The starting design is an 80-residue minibinder that lies against a largely helical face of RsbW, an anti-sigma-F factor from Amycolatopsis. All structures and binding changes described here are a computational model's predictions, and none has been observed experimentally.

Target sequence: MAEIDLSGQIDALLTEHVELSVPARLEHLPLLRMLAEAVATKEDFDLDSIADFKIAVDEVASWLIHHAEIGSSISCRYRLSAGDLSVSVSAPTTGQAVPETDGFGWHVVKTVTDSASYRVTDQGGRVVTIDLVMASRTDRG

Starting binder sequence: MEYEVFFFLSRDDDGELIVTGVLLDEDGNVLLTLSSKNGNFPRSLFEDVLASDDPDEAERRLAYYMRVFAKAFIRWAEEQ

In silico complex, binder last:
Amino acid sequence: MAEIDLSGQIDALLTEHVELSVPARLEHLPLLRMLAEAVATKEDFDLDSIADFKIAVDEVASWLIHHAEIGSSISCRYRLSAGDLSVSVSAPTTGQAVPETDGFGWHVVKTVTDSASYRVTDQGGRVVTIDLVMASRTDRG
Amino acid sequence: MEYEVFFFLSRDDDGELIVTGVLLDEDGNVLLTLSSKNGNFPRSLFEDVLASDDPDEAERRLAYYMRVFAKAFIRWAEEQ
């Protein structure tokens, strides 16, 4: 009987197509940071890059949670492509707010990532998605 | 123009961590104050570092976070 390596299958999902969805509340930020650390560690990023990624995820998740619809969830979706680690962080949002790209928080994100952008979709509900990219082996100083 | 950034860590009456960053101009005028109570700094990120069992790694990580946020603070100010 062939042994199914469930741990290895979960690890592959965490590396290439991993999604975590939690209630959009600040008390869950540590869980989002833990996943960011786990994924970046599995992909052999150095300690400073892992810290950078955790900072970026925390900043964008905080913004999304603040603008999220009451009772909604925030989702983080990780993808590995050509050695680059990317994450899309999204939540249903209220109002017309978009990330303040000239604000302090966005400057933090731009300081610690190789790429940061956002998109807004409204197909049965307004969703803001923030996309971050961390290139492998980037010297972060 | 030269800027200075100061960070202060404190706890409120409920024991919750407060991270405060203050941006000063070269004359010592306060240009901006940011606080974790207002969502400007990720309070729980700093809490995780302070809860570490490895004090040398905690100190290194805390200093790194402060340098990152200070760099962002100055870049933001230079674009205003």

The binder's second helix supplies most of the interface. Toward one end, Tyr64 rests on target Asp48, Ala51 and Asp52. Farther along, Val68, Phe69, Ala72 and Phe73 cover a hydrophobic patch made of target Ile55, Phe104, Val108 and Val112, while Trp76 and Glu79 reach target His107. The binder's first helix sits beside target Arg33. Each candidate is made from, and compared with, the best design so far, called the template.

The first candidate carries W76K, in the second helix. Binder Trp76 lies against target Phe104 and His107 and hydrogen-bonds to the backbone of target Asp102. Given this substitution, the model would expect diminished binding. It finds no reliable placement for the binder, so the lysine's contacts are unknown. A flexible, charged chain is probably a poor replacement for a ring between these target rings.

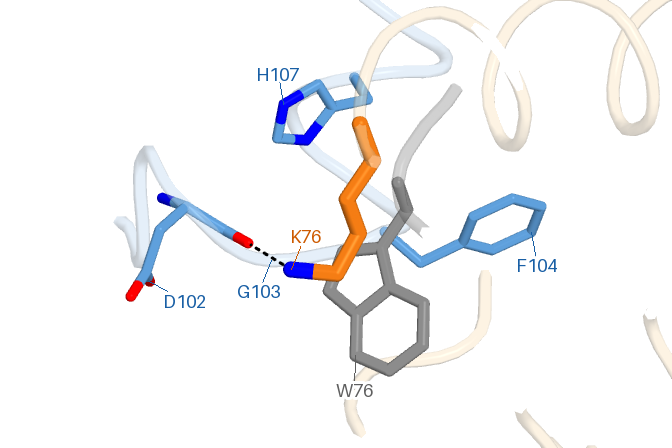
W76K beside target Asp102, Gly103, Phe104 and His107, with the old side chain in gray, the new one in orange and target residues in blue. These views use one predicted model apiece and draw its polar contacts as dashes; a bond that most other predictions lack is treated as absent in the text.

D48E lengthens binder Asp48, which forms a salt bridge from the first helix to target Arg33. The model's output is improved binding to the target. Glu48 keeps that bridge and also pairs with target Lys54, presumably because the extra methylene brings its carboxylate within reach of both positive groups. D48E enters the template.

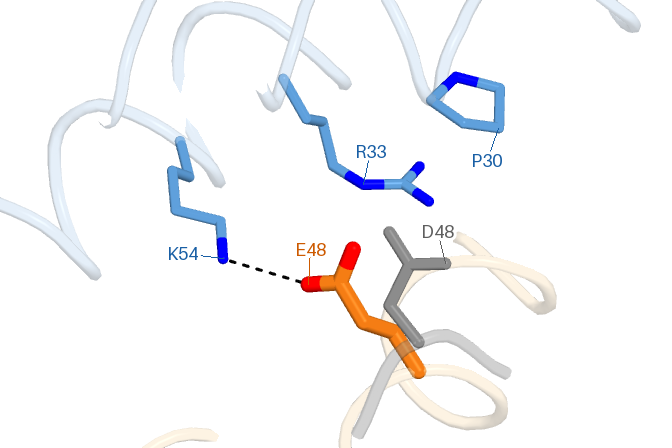
D48E with target Pro30, Arg33 and Lys54.

Y64H puts a smaller ring in the second helix, where binder Tyr64 covers target Asp48, Ala51 and Asp52 and hydrogen-bonds to Asp52. The computed guess is that binding stays about the same. His64 retains the hydrogen bond and still leans on target Asp48, which may be enough to make the lost packing unimportant. The template keeps tyrosine.

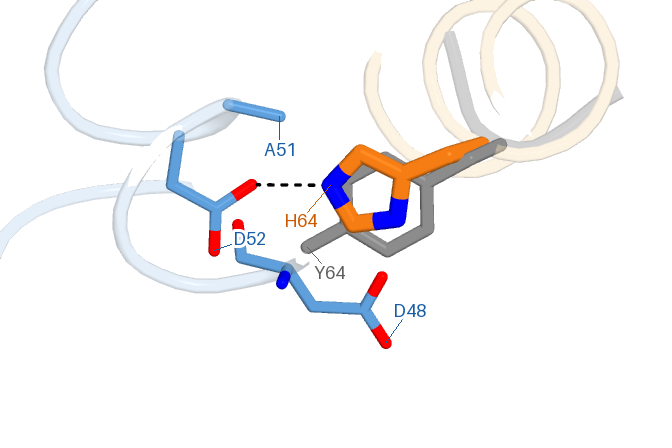
Y64H with target Asp48, Ala51 and Asp52.

A72L enlarges binder Ala72, whose methyl group points from the second helix toward target Phe104, His107 and Val108. With leucine here, much weaker binding is expected, and the model cannot settle on a bound arrangement. The patch is hydrophobic, but the helix likely runs too close to it to admit a larger side chain.

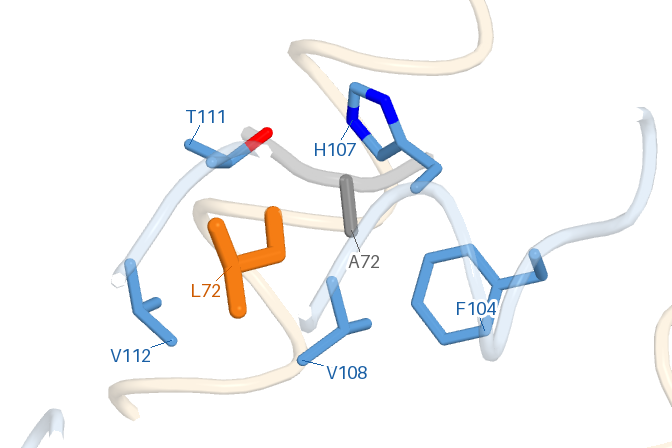
A72L among target Phe104, His107, Val108, Thr111 and Val112.

The next candidate combines S44L and E48D in the first helix. Binder Ser44 hydrogen-bonds to target Arg33, and binder Glu48 pairs with target Arg33 and Lys54. For this pair the model reports impaired binding. Leu44 finds no lasting partner, binder Asp48 reaches only Arg33, and binder Ala72 loses touch with target His107. Undoing the earlier gain at position 48 could account for the decline, so the leucine's share is unclear.

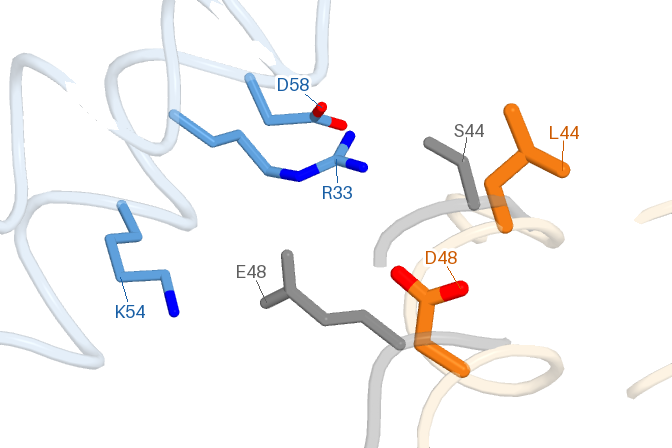
S44L and E48D with target Arg33, Lys54 and Asp58.

Y64N and F73W change two aromatics of the second helix. Binder Tyr64 sits over target Asp48, Ala51 and Asp52, while binder Phe73 meets target Phe104. The prediction is that together they weaken binding greatly. No trustworthy complex emerges. Either the missing ring at 64 or the added bulk at 73 might be responsible, and this candidate cannot separate them.

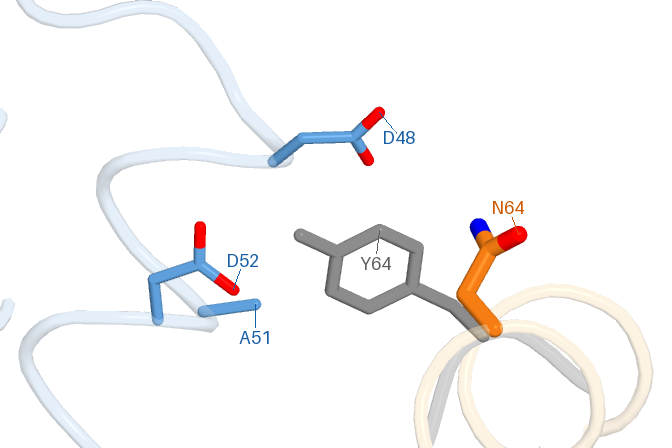
Y64N, with the variant laid onto the template's pose, near target Asp48, Ala51 and Asp52.

A72F comes with E79D. Binder Ala72 nestles against target Phe104, His107 and Val108, and binder Glu79, near the helix's end, hydrogen-bonds to that histidine. Given both substitutions, the model would expect sharply diminished binding, and it leaves the binder's position uncertain. Crowding by Phe72 would agree with the leucine result, although the shorter acid at 79 may contribute.

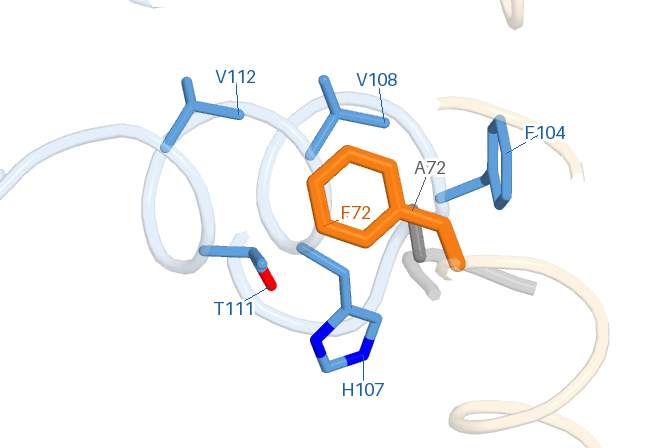
A72F among target Phe104, His107, Val108, Thr111 and Val112.

Y64N now appears alone, replacing the binder tyrosine that covers target Asp48 and Ala51 and bonds to target Asp52. The model returns severely impaired binding, with no dependable pose. This substitution is therefore enough for a large predicted loss without F73W. Since histidine is tolerated and asparagine is not, the site seems to need a ring's reach and surface along with a polar group.

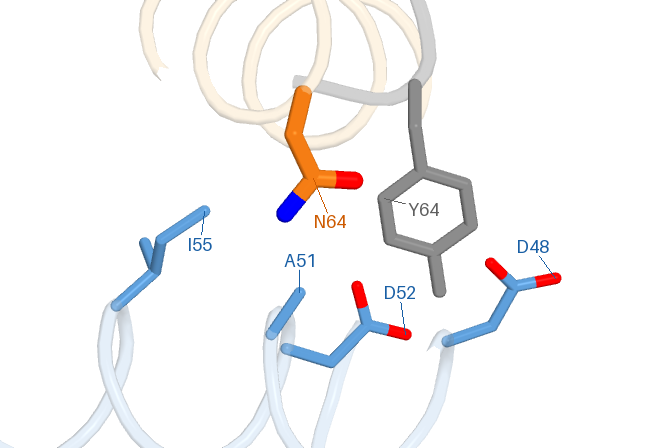
Y64N with target Asp48, Ala51, Asp52 and Ile55.

S44H places an imidazole where binder Ser44 hydrogen-bonds to target Arg33. The model's guess is that this weakens binding. His44 rests against target Leu29 and makes no bond to Arg33. The new contact apparently does not repay the cost of a bulkier residue beside the arginine, and Ser44 stays.

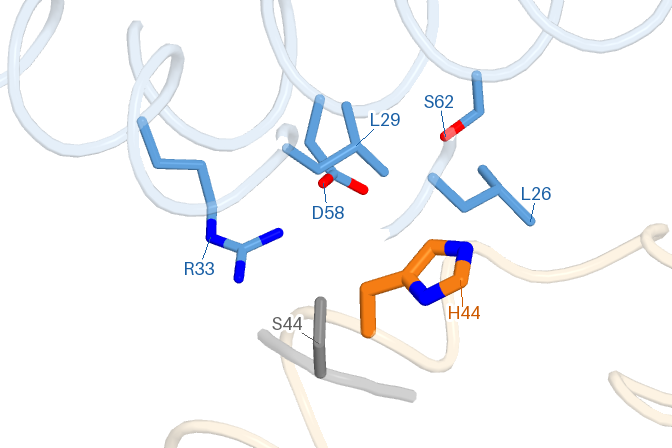
S44H with target Leu26, Leu29, Arg33, Asp58 and Ser62.

W76F trims binder Trp76, which in the current template contacts only target His107. With phenylalanine, the expectation is improved binding. Phe76 lies against target Gly103, Phe104 and His107, suggesting that the smaller ring seats more fully. The gain comes even though binder Ala72 parts from target Phe104 and binder Arg75 from target His107 and Lys110. W76F joins D48E in the template.

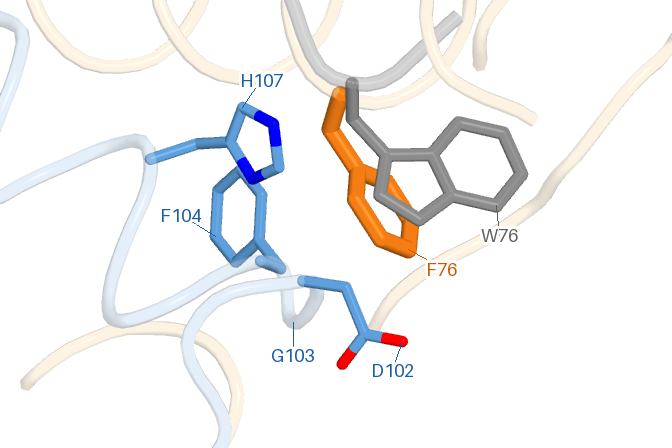
W76F with target Asp102, Gly103, Phe104 and His107.

F69Y adds a hydroxyl to binder Phe69, which sits mid-helix among target Ile55, Phe104 and Val108. The modelled result is essentially unaltered binding. Tyr69 keeps those neighbours and adds a hydrogen bond to target Glu59. That bond may only offset the cost of stripping water from the polar groups. The template retains Phe69.

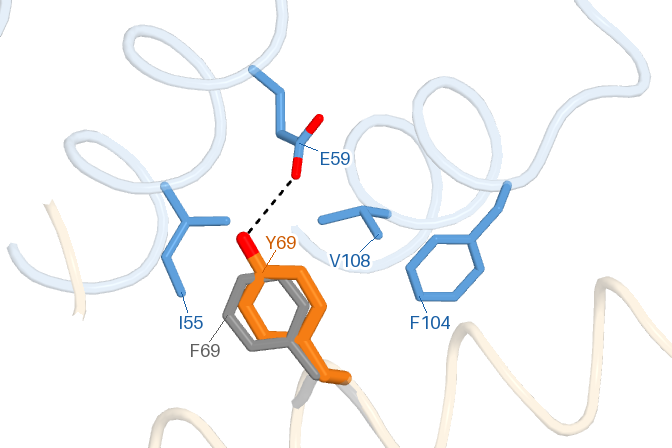
F69Y with target Ile55, Glu59, Phe104 and Val108.

A72G removes the methyl of binder Ala72, now resting on target Val108. The forecast is much weaker binding. Gly72 only grazes target Phe104, His107, Val108 and Thr111, while binder Arg75 trades its hydrogen bond to target Thr111 for contact with target His107 and Lys110. Glycine probably leaves a gap and loosens the helix, so this position appears sensitive to shrinking as well as to growing.

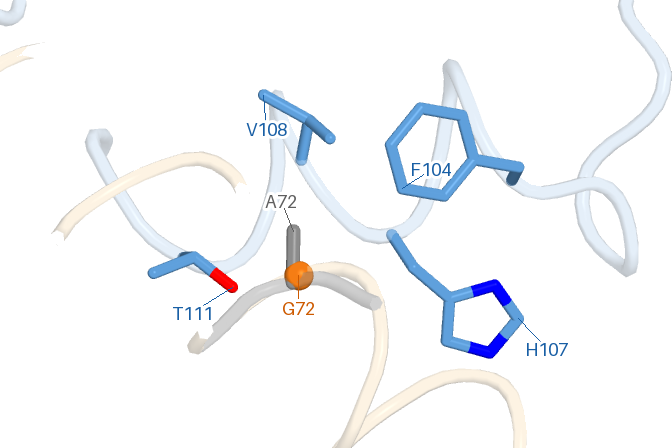
A72G with target Phe104, His107, Val108 and Thr111.

A72E puts an acid in place of the same binder methyl, opposite target Val108. Given glutamate, the model would expect greatly diminished binding, and it yields no credible complex. A longer side chain would face the same apparent shortage of room as leucine, with the added penalty of burying a charge.

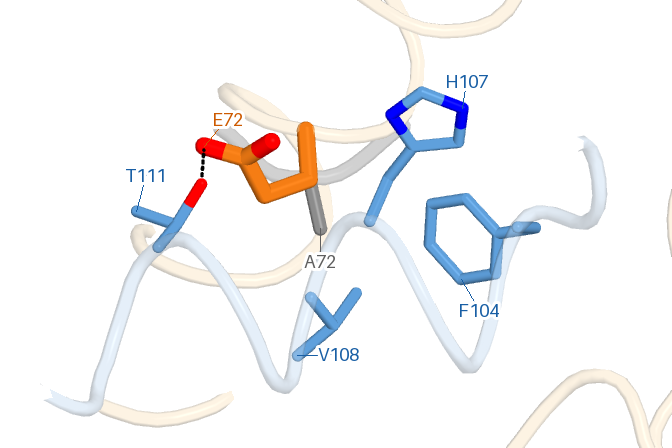
A72E with target Phe104, His107, Val108 and Thr111.

F41A shortens binder Phe41, which extends from a loop to target Phe104. Here the calculation gives impaired binding. Ala41 makes no persistent contact with the target. The loop's ring likely helps the second helix enclose Phe104, a job for which a methyl is too short.

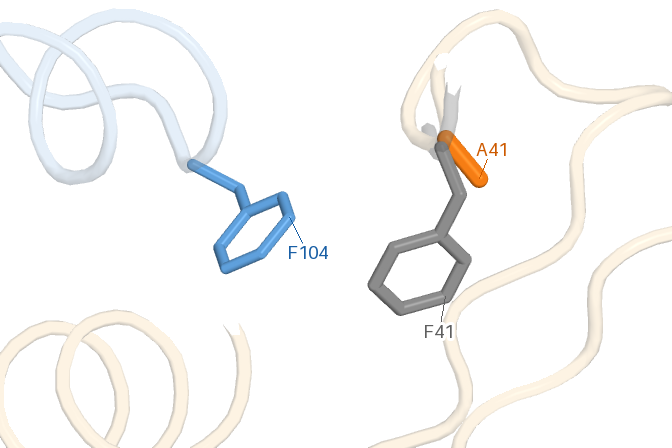
F41A beside target Phe104.

F76Q swaps a ring for an amide where binder Phe76 meets target Gly103, Phe104 and His107. The computed guess is weaker binding. Gln76 still touches Phe104 and His107 and hydrogen-bonds to the backbone of target Asp102. Binder Ala72 and Arg75 also regain contact with target Phe104 and His107, respectively. As with lysine, the missing aromatic face seems to matter, here outweighing the added contacts.

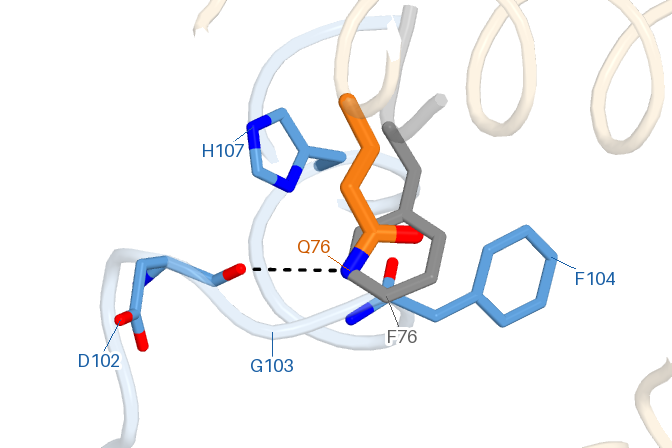
F76Q with target Asp102, Gly103, Phe104 and His107.

E48Q keeps the length of binder Glu48 but neutralizes the group that pairs with target Arg33 and Lys54. With this substitution, far weaker binding is expected, and the binder cannot be placed with any certainty. Because even the shorter aspartate holds on to Arg33, charge appears to be the main requirement, with length as a refinement.

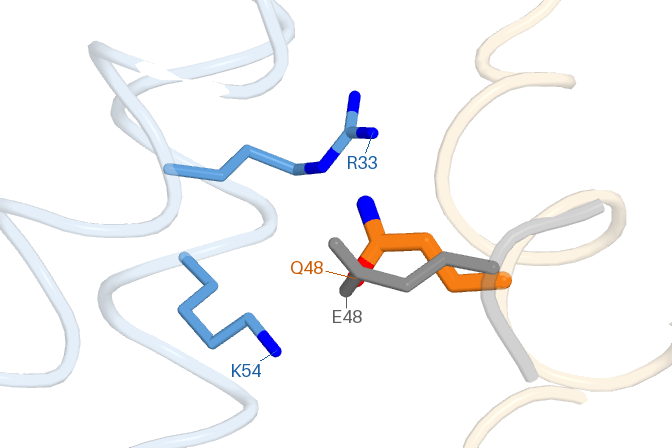
E48Q, with the variant laid onto the template's pose, near target Arg33 and Lys54.

S44G and E79A pare back a polar residue on each helix. Binder Ser44 hydrogen-bonds to target Arg33 through backbone and side chain, and binder Glu79 lies against and bonds to target His107. The model's output for the pair is improved binding. Gly44 and Ala79 merely brush their former partners, so the contacts do not explain the gain. More room near Arg33 or alanine's preference for helices might help, but neither substitution is tested alone. Both enter the template.

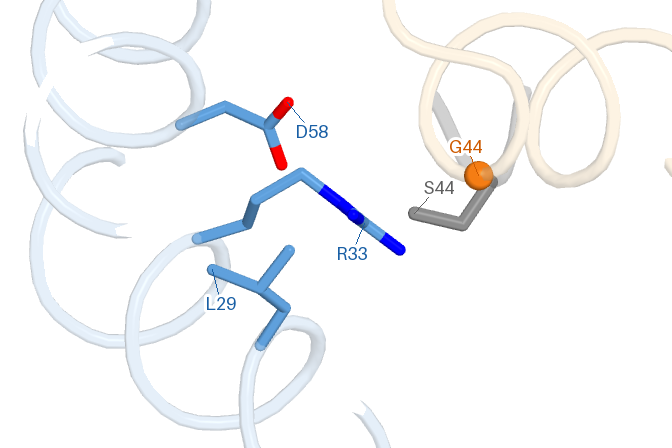
S44G with target Leu29, Arg33 and Asp58.

R67K is paired with F76Q in the second helix. Binder Arg67 has no stable target contact, whereas binder Phe76 lies on target Gly103, Phe104 and His107. The prediction is that binding weakens greatly. Lys67 remains unengaged, and Gln76 misses Gly103. Binder Leu45 picks up target Asp58, binder Ala72 picks up target Phe104 and His107, and binder Asn40 leaves Phe104. Losing the ring probably hurts again, but these contacts do not show why the drop exceeds that for F76Q alone on the earlier template.

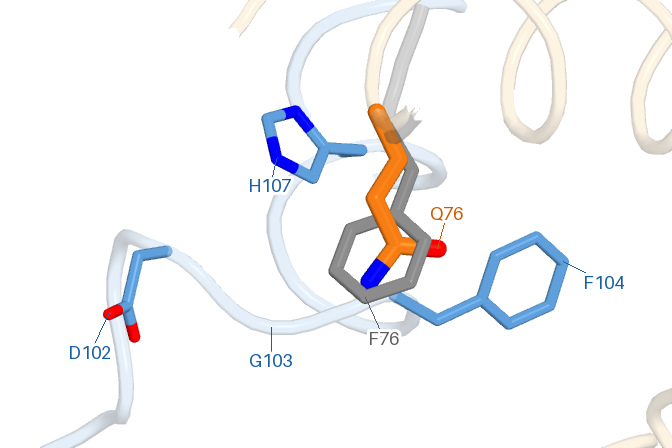
F76Q with target Asp102, Gly103, Phe104 and His107.

Y64D comes with F73I. Binder Tyr64 covers target Asp48, Ala51 and Asp52, bonding to Asp52 and the Asp48 backbone, and binder Phe73 touches target Phe104. Given these substitutions, the model would expect strongly diminished binding. Asp64 sits close to the like charge of target Asp48, while Ile73 still meets Phe104. Binder Ala72 gains contact with Phe104, and binder Arg75 loses its bond to target Thr111. Repulsion and ring loss at 64 are plausible causes, though F73I may share in the effect.

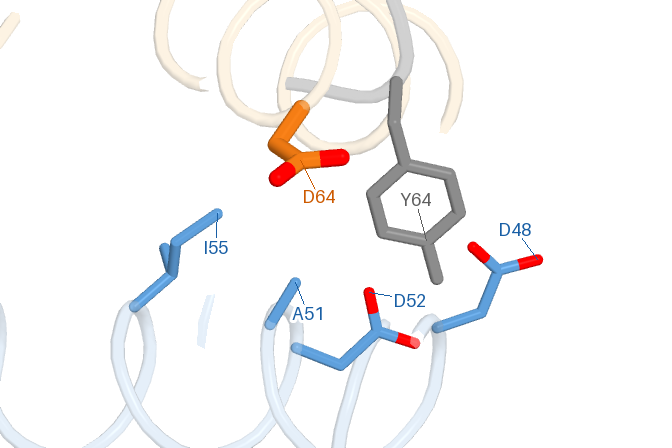
Y64D with target Asp48, Ala51, Asp52 and Ile55.

The best design overall carries S44G, D48E, W76F and E79A. It is predicted to bind far better than the starting design, and its interface is modelled with confidence.

Final binder sequence: MEYEVFFFLSRDDDGELIVTGVLLDEDGNVLLTLSSKNGNFPRGLFEEVLASDDPDEAERRLAYYMRVFAKAFIRFAEAQ

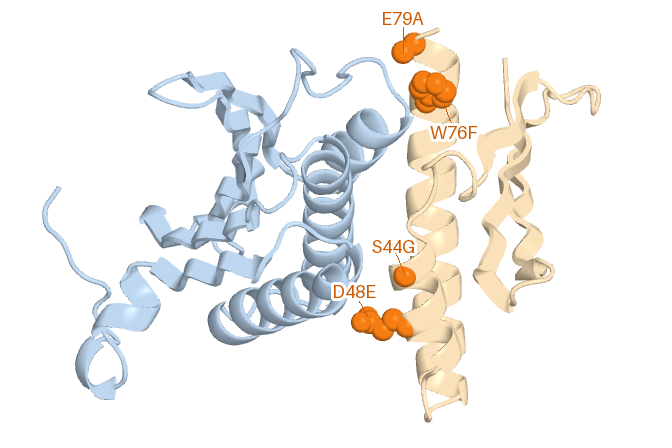
The whole final complex, with the target in pale blue, the binder in pale orange and the side chains that differ from the start as orange spheres.

Against this target, the predictions favor a closely fitted hydrophobic helix with polar anchors alongside. Target Phe104 is surrounded by binder Leu34, Asn40, Phe41, Phe69, Phe73 and Phe76, and target Ile55 by binder Leu45, Tyr65, Val68 and Phe69. Binder position 76 does best with phenylalanine, position 41 prefers its ring to a methyl, and position 69 accepts phenylalanine or tyrosine. Position 72, facing target Val108, favors alanine over everything else tried. The anchors are a glutamate at binder position 48, long enough to reach target Arg33 and Lys54, and a hydrogen-bonding ring, tyrosine or histidine, at binder position 64 over target Asp48 and Asp52. Small residues at binder positions 44 and 79 are favored as a pair.

On the binder, the predictions argue against bulk, an acid or glycine at 72, lysine or glutamine at 76, a neutral amide at 48, short polar or acidic residues at 64, and large residues at 44. An extra hydrogen bond is not by itself a reason to expect stronger binding, particularly when it costs an aromatic ring.